# Fitting a nanobody to a Clostridium helix-turn-helix protein

How does a binder cover oily side chains without stranding the charged ones beside them? This site on a Clostridium helix-turn-helix domain protein poses that problem, mixing aliphatic and aromatic residues with acids, bases and amides across its helices and loops.

Target sequence: MKLCRNLFGDIIKNKRVILNLSQEELVAKLNLLGLEINQSDLSRIESLKRPLYDYELYCFCKILDINIDQFISYDMTTLLSEITMK

Starting nanobody: EVQLQESGGGLVQAGGSLRLSCAASGSISSALQLGWYRQAPGKQREVVAVILGPTEKNYVDSVKGRFTISRDNAKNTVYLQMNSLKPEDTAVYYCNVLFFGYSVSREWGKGTLVTVSS

Predicted complex (target, then binder):
């Protein structure tokens, strides 16, 4: 069983690349906000191999100018039904 | 599961135009992200243009002003209009849809080859 614990990793990678930021540069910006992660953490976040926590997502959205409001109306019931059935 | 098929690639001279299409087998109206990516020989696949959420369009600098991403939800199709093509645009172009639902999934097509001659 594999529950998706990282919904935004691919979006984060694309925003970083479009903004011409290296992983090291993005890590530096996150560390300045007080988020203690390294390049290996970021690589795993972007490849969906690591959970993405709500406080981490907040930092990414602030640095990368991601407007999360646009996703509020999306339906999450399919994801939740998979958890319930397992 | 949504399947994707790209079309519209071909051989074109520098300065020319092509329009790529990506037909999806199901609805794309609630996709988290729609994207065009490309892979040149010997290189890794790279993002070219995306629609994030319903309307936000983002482009890598190398294609800004020349390429336009768009969607037609009624036809479940994503487009990439490519103008002022350069030899450096030569690559296999892939569309990708990122869904928020059953799970976050990245659906890839088989790709369409674009060759730009000098």

Every structure and binding outcome here comes from prediction rather than measurement. Each trial makes a substitution in the baseline, the best design so far. Numbering is sequential along each chain and follows no antibody scheme.

## Trial 1: L52W

Q: Binder L52, in CDR2, rests against target I11 and F71. Assess whether L52W damages binding.

A: It does; predicted binding suffers badly, and no reliable pose emerges. Tryptophan is probably too bulky for the space that leucine fills.

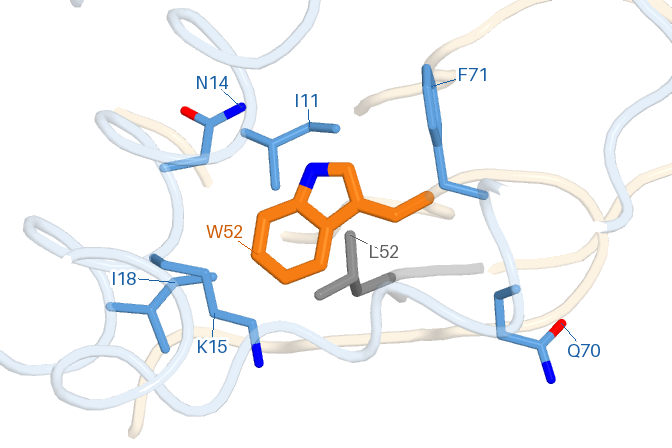
L52W near target I11 and F71, with the old side chain gray, the new one orange and target residues blue. The close-ups each come from a single predicted structure, whose polar contacts are dashed; the text goes by what most predictions agree on, which may be fewer bonds.

## Trial 2: L32I

Q: Binder L32, in CDR1, contacts target F71 and Y74. Can you tell whether L32I improves or worsens binding?

A: It improves predicted binding and joins the baseline. Isoleucine keeps both aromatic contacts and adds target I11, although binder Y102 loses its hold on target E82. Branching nearer the backbone seems to fit this hydrophobic patch better.

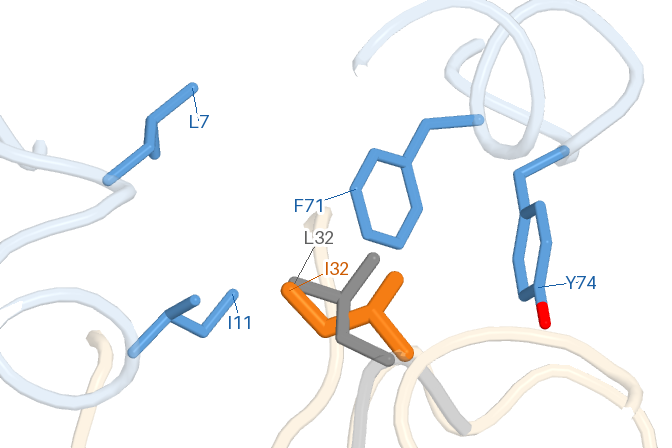
L32I among target L7, I11, F71 and Y74.

## Trial 3: Y102I

Q: Binder Y102, in CDR3, now lacks a consistent target partner. True or false: Y102I would outperform the baseline.

A: False, the two are predicted to tie, so tyrosine stays. Isoleucine meets target T78, a contact apparently too minor to matter.

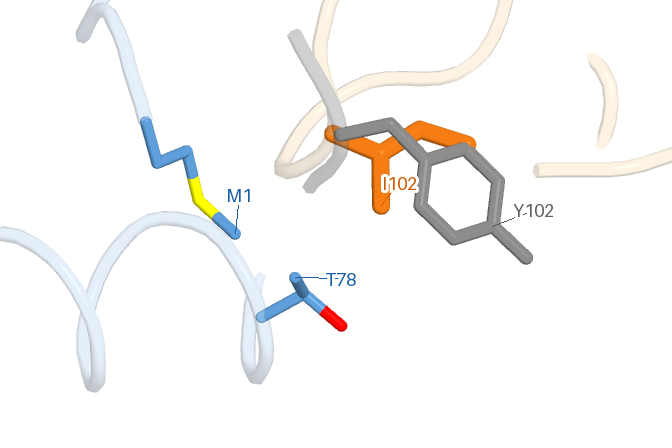
Y102I with target M1 and T78.

## Trial 4: Q33P

Q: Binder Q33, in CDR1, hydrogen-bonds to target D10 and N14. Assess whether Q33P damages binding.

A: It does; modelled binding falls sharply, and the nanobody cannot be placed with confidence. Proline's side chain cannot make those bonds, and its ring may also distort the loop.

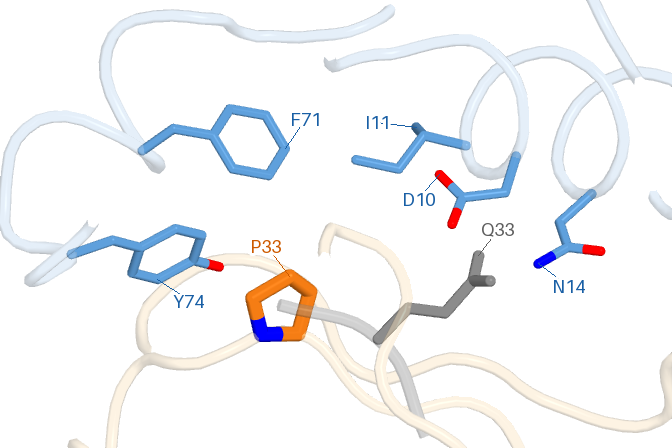
Q33P beside target D10, I11 and N14.

## Trial 5: Y59G

Q: Binder Y59, in CDR2, only grazes target I18. Does Y59G improve or worsen binding?

A: It greatly worsens predicted binding. Glycine still grazes I18, so local contact does not explain the drop. Elsewhere, binder E56 gains a hydrogen bond to target Q70, while binder D61 loses one to target N20 and binder R106 loses its salt bridge to target D10. Tyrosine may brace the nanobody's own structure.

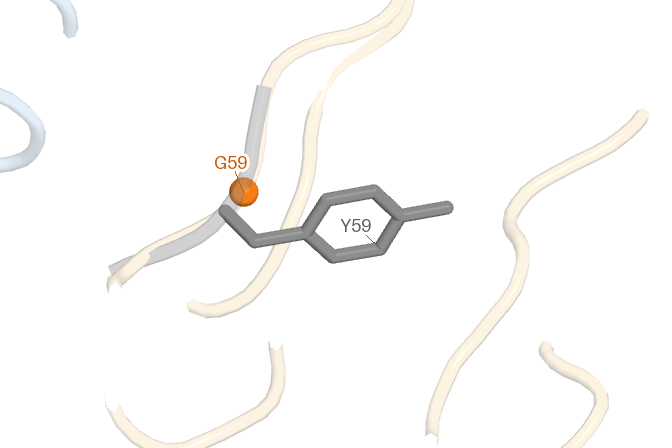
Y59G, with no target residue close enough to be drawn.

## Trial 6: S103F

Q: Binder S103, in CDR3, makes no lasting target contact. True or false: S103F would outperform the baseline.

A: False, the prediction is a tie, and serine stays. Phenylalanine reaches target L48, but perhaps remains too exposed to gain much from it.

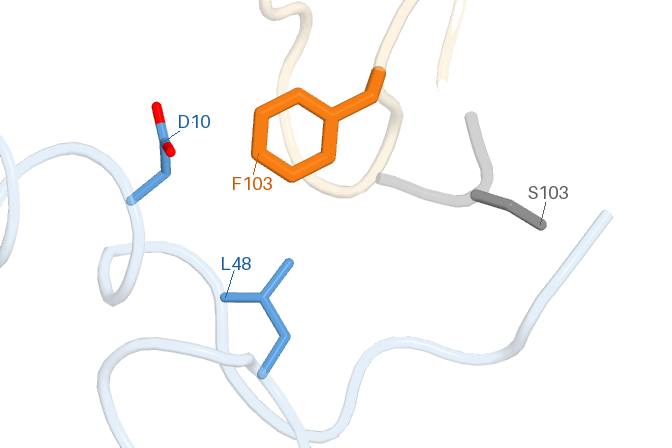
S103F near target D10 and L48, with the old binder laid onto the new pose.

## Trial 7: S103V

Q: The same unengaged binder serine now becomes a small, branched hydrophobe. Assess whether S103V damages binding.

A: It doesn't; computed binding is stable, and the baseline stands. Valine merely brushes target L3. Both results suggest a tolerant position with little to gain from hydrophobicity.

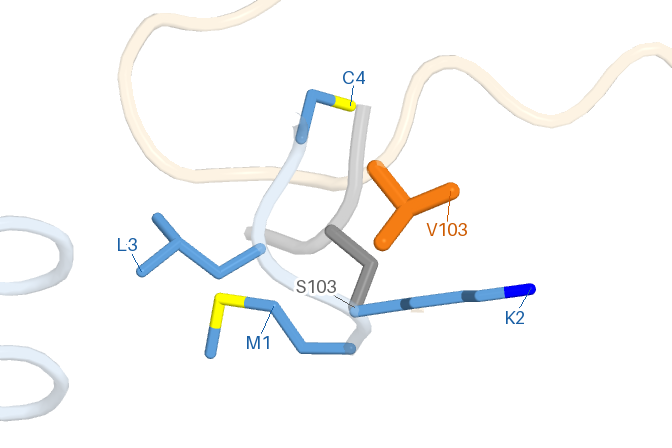
S103V near target M1, K2, L3 and C4.

## Trial 8: N58R

Q: Binder N58, in CDR2, lies against target I18. Can you tell whether N58R improves or worsens binding?

A: It worsens predicted binding severely, leaving no trustworthy pose. Arginine may crowd the site or be repelled by nearby target K15.

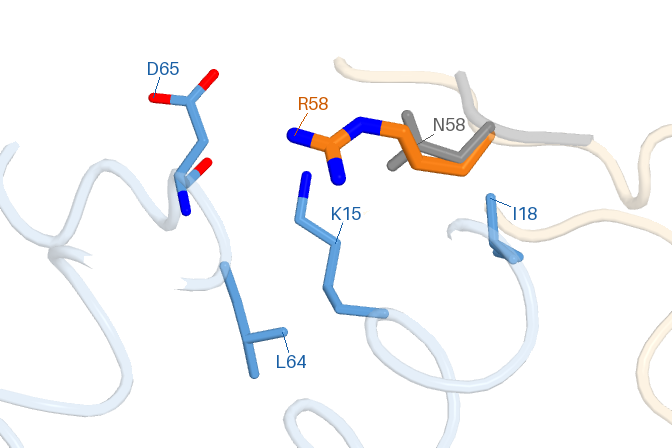
N58R near target K15 and I18, with the variant laid onto the earlier design's pose.

## Trial 9: N58E

Q: Binder N58, still against target I18, becomes an acid instead. True or false: N58E would outperform the baseline.

A: False, they are expected to tie, so asparagine stays. Glutamate keeps the I18 contact and forms a salt bridge with target K15, while binder Y102 picks up target T78. Negative charge seems better tolerated here than positive, though the cost of shedding water may cancel the bridge's benefit.

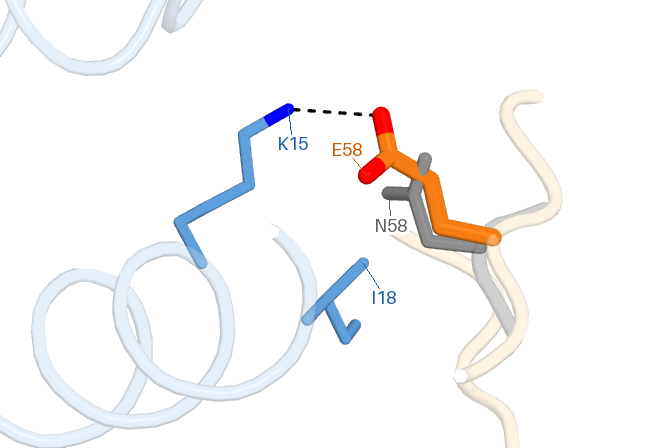
N58E beside target K15 and I18.

## Trial 10: G53L

Q: Binder G53, in CDR2, skims target Q70, F71 and Y74. Assess whether G53L damages binding.

A: It does; predicted binding suffers. Leucine settles against target F71 and Y74, and the backbone of binder S30 gains a hydrogen bond to Y74. These added contacts do not explain the loss; the loop may need glycine's small size or backbone freedom.

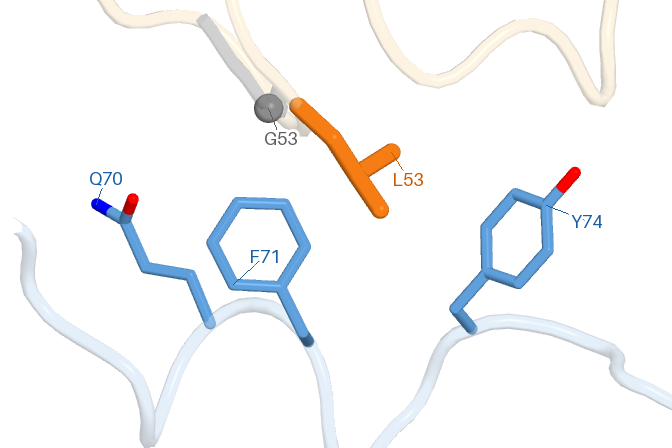
G53L facing target Q70, F71 and Y74.

## Trial 11: P54Q

Q: Binder P54, in CDR2, sits against target Q70 and Y74. Does P54Q improve or worsen binding?

A: Neither; it looks neutral in the model, and proline stays. Glutamine hydrogen-bonds to target Y74, and binder Q33 gains contact with target I11. Those gains plausibly balance the lost proline packing.

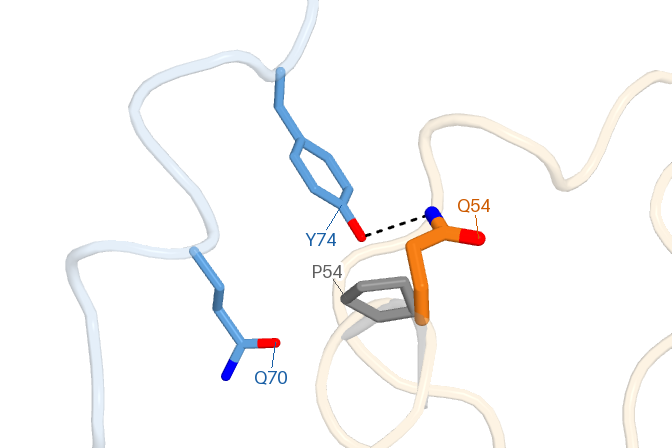
P54Q beside target Q70 and Y74.

## Trial 12: G101T

Q: Binder G101, in CDR3, has only a glancing contact with target L79. True or false: G101T would outperform the baseline.

A: True, it is predicted to bind better, making L32I/G101T the baseline. Threonine hydrogen-bonds to target E82, and binder Q33, V50 and Y102 gain packing against target I11, N14 and L7, respectively. A hydroxyl suits the acidic partner, and replacing glycine may also steady this loop.

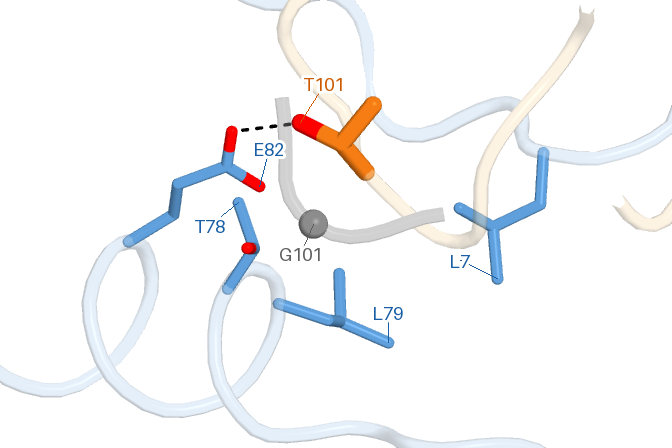
G101T among target L7, T78, L79 and E82.

## Trial 13: G53I

Q: Binder G53 still lightly touches target Q70, F71 and Y74. Assess whether G53I damages binding.

A: It does; modelled binding weakens. Isoleucine contacts target F71, and its backbone hydrogen-bonds to target Q70. Binder E56 and F100 gain contacts too, but binder I32 and Q33 lose their packing against target I11, and binder V50 loses target N14. The extra bulk seems to shift the neighbouring interface.

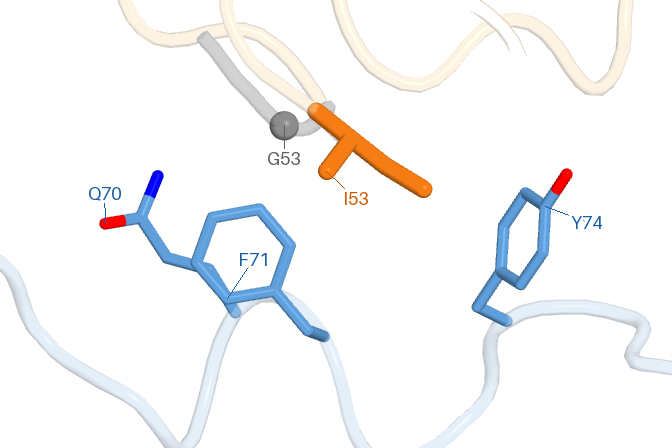
G53I with target Q70, F71 and Y74.

## Trial 14: L98R

Q: Binder L98, in CDR3, leans on target I11. Can you tell whether L98R improves or worsens binding?

A: It improves predicted binding and is carried forward. Arginine lies along target D10, forms a salt bridge with it and hydrogen-bonds to the backbone of target L7. Binder R106 gives up its own bridge to D10, binder V50 loses target N14, and binder E56 gains a hydrogen bond to target Q70. By engaging both an acid and the backbone, R98 probably anchors the loop more firmly.

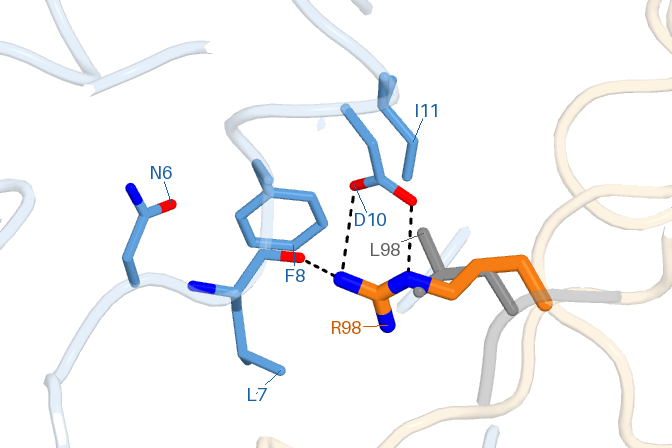
L98R near target L7, D10 and I11.

## Trial 15: G53I on the R98 baseline

Q: Binder G53 remains just within reach of target Q70, F71 and Y74. True or false: G53I would outperform this new baseline.

A: False, it is predicted to underperform by a wide margin. Isoleucine presses against all three, and its backbone hydrogen-bonds to Q70. Binder F100 gains target F8, while binder V60 loses target I18. Again, bulk here may buy local contact at the expense of overall fit.

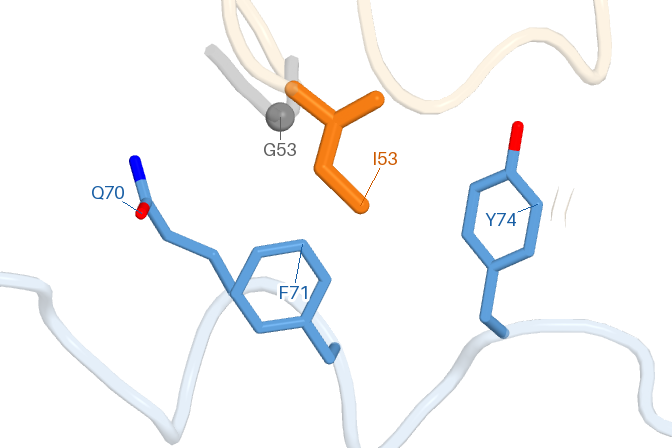
G53I beside target Q70, F71 and Y74.

## Trial 16: E56Q

Q: Binder E56, in CDR2, forms a salt bridge with target K15 and a hydrogen bond with target Q70. Assess whether E56Q damages binding.

A: It does; computed binding suffers, so glutamate stays. Glutamine makes only faint contact with either partner. Since the two side chains are similar in size, the lost charge is the likely cause.

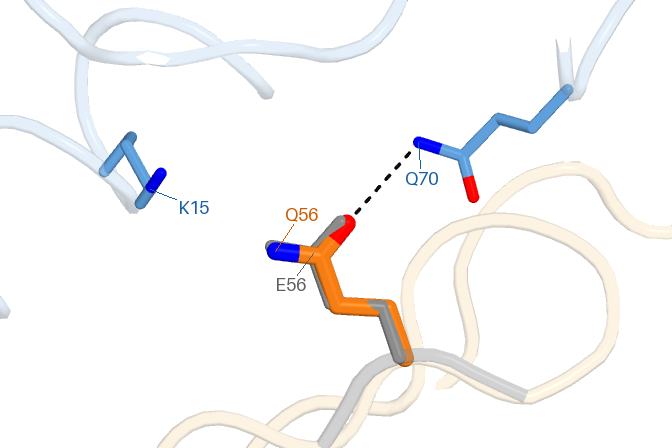
E56Q with target K15 and Q70.

## Trial 17: S30N

Q: Binder S30, in CDR1, just brushes target Y74. Does S30N improve or worsen binding?

A: Neither; the prediction is about level, and serine stays. Asparagine contacts target D75 and hydrogen-bonds to its backbone, perhaps merely replacing a bond to water.

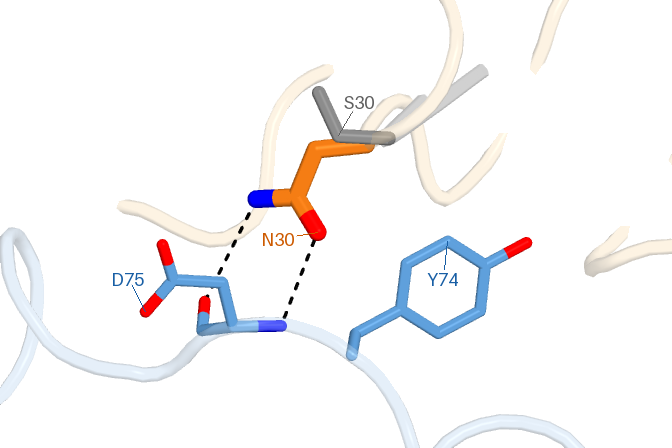
S30N near target Y74 and D75.

## The final design: L32I/L98R/G101T

The best design overall carries L32I/L98R/G101T. It is predicted to bind far better than the starting nanobody, with a confidently modelled interface.

Final sequence: EVQLQESGGGLVQAGGSLRLSCAASGSISSAIQLGWYRQAPGKQREVVAVILGPTEKNYVDSVKGRFTISRDNAKNTVYLQMNSLKPEDTAVYYCNVRFFTYSVSREWGKGTLVTVSS

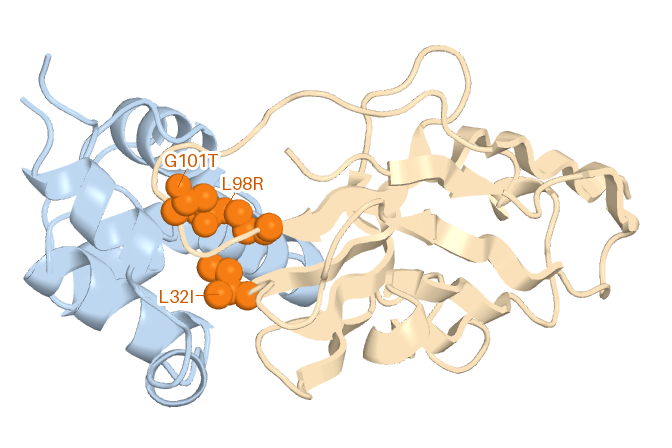
The whole final complex, with the target pale blue, the binder pale orange and the L32I/L98R/G101T side chains as orange spheres.

## What this target wants from a binder

The predictions favor medium-sized aliphatic side chains, binder I32 and L52, on the hydrophobic patch around target I11 and F71. Aromatic binder F100, never varied here, covers target L7, Y74, M76 and L79.

Around that core, they favor matched polar partners: arginine at binder position 98 for target D10, an acid at 56 for target K15, threonine at 101 for target E82, and glutamine at 33 for target N14.

They disfavor tryptophan at binder position 52, proline at 33, arginine at 58, a neutral amide at 56, bulky hydrophobes in place of G53, and glycine in place of Y59. New contacts at binder positions 30, 54, 102 and 103, like the salt bridge from an acid at 58, leave predicted binding about the same, so an added contact should be judged by its effect on the whole interface.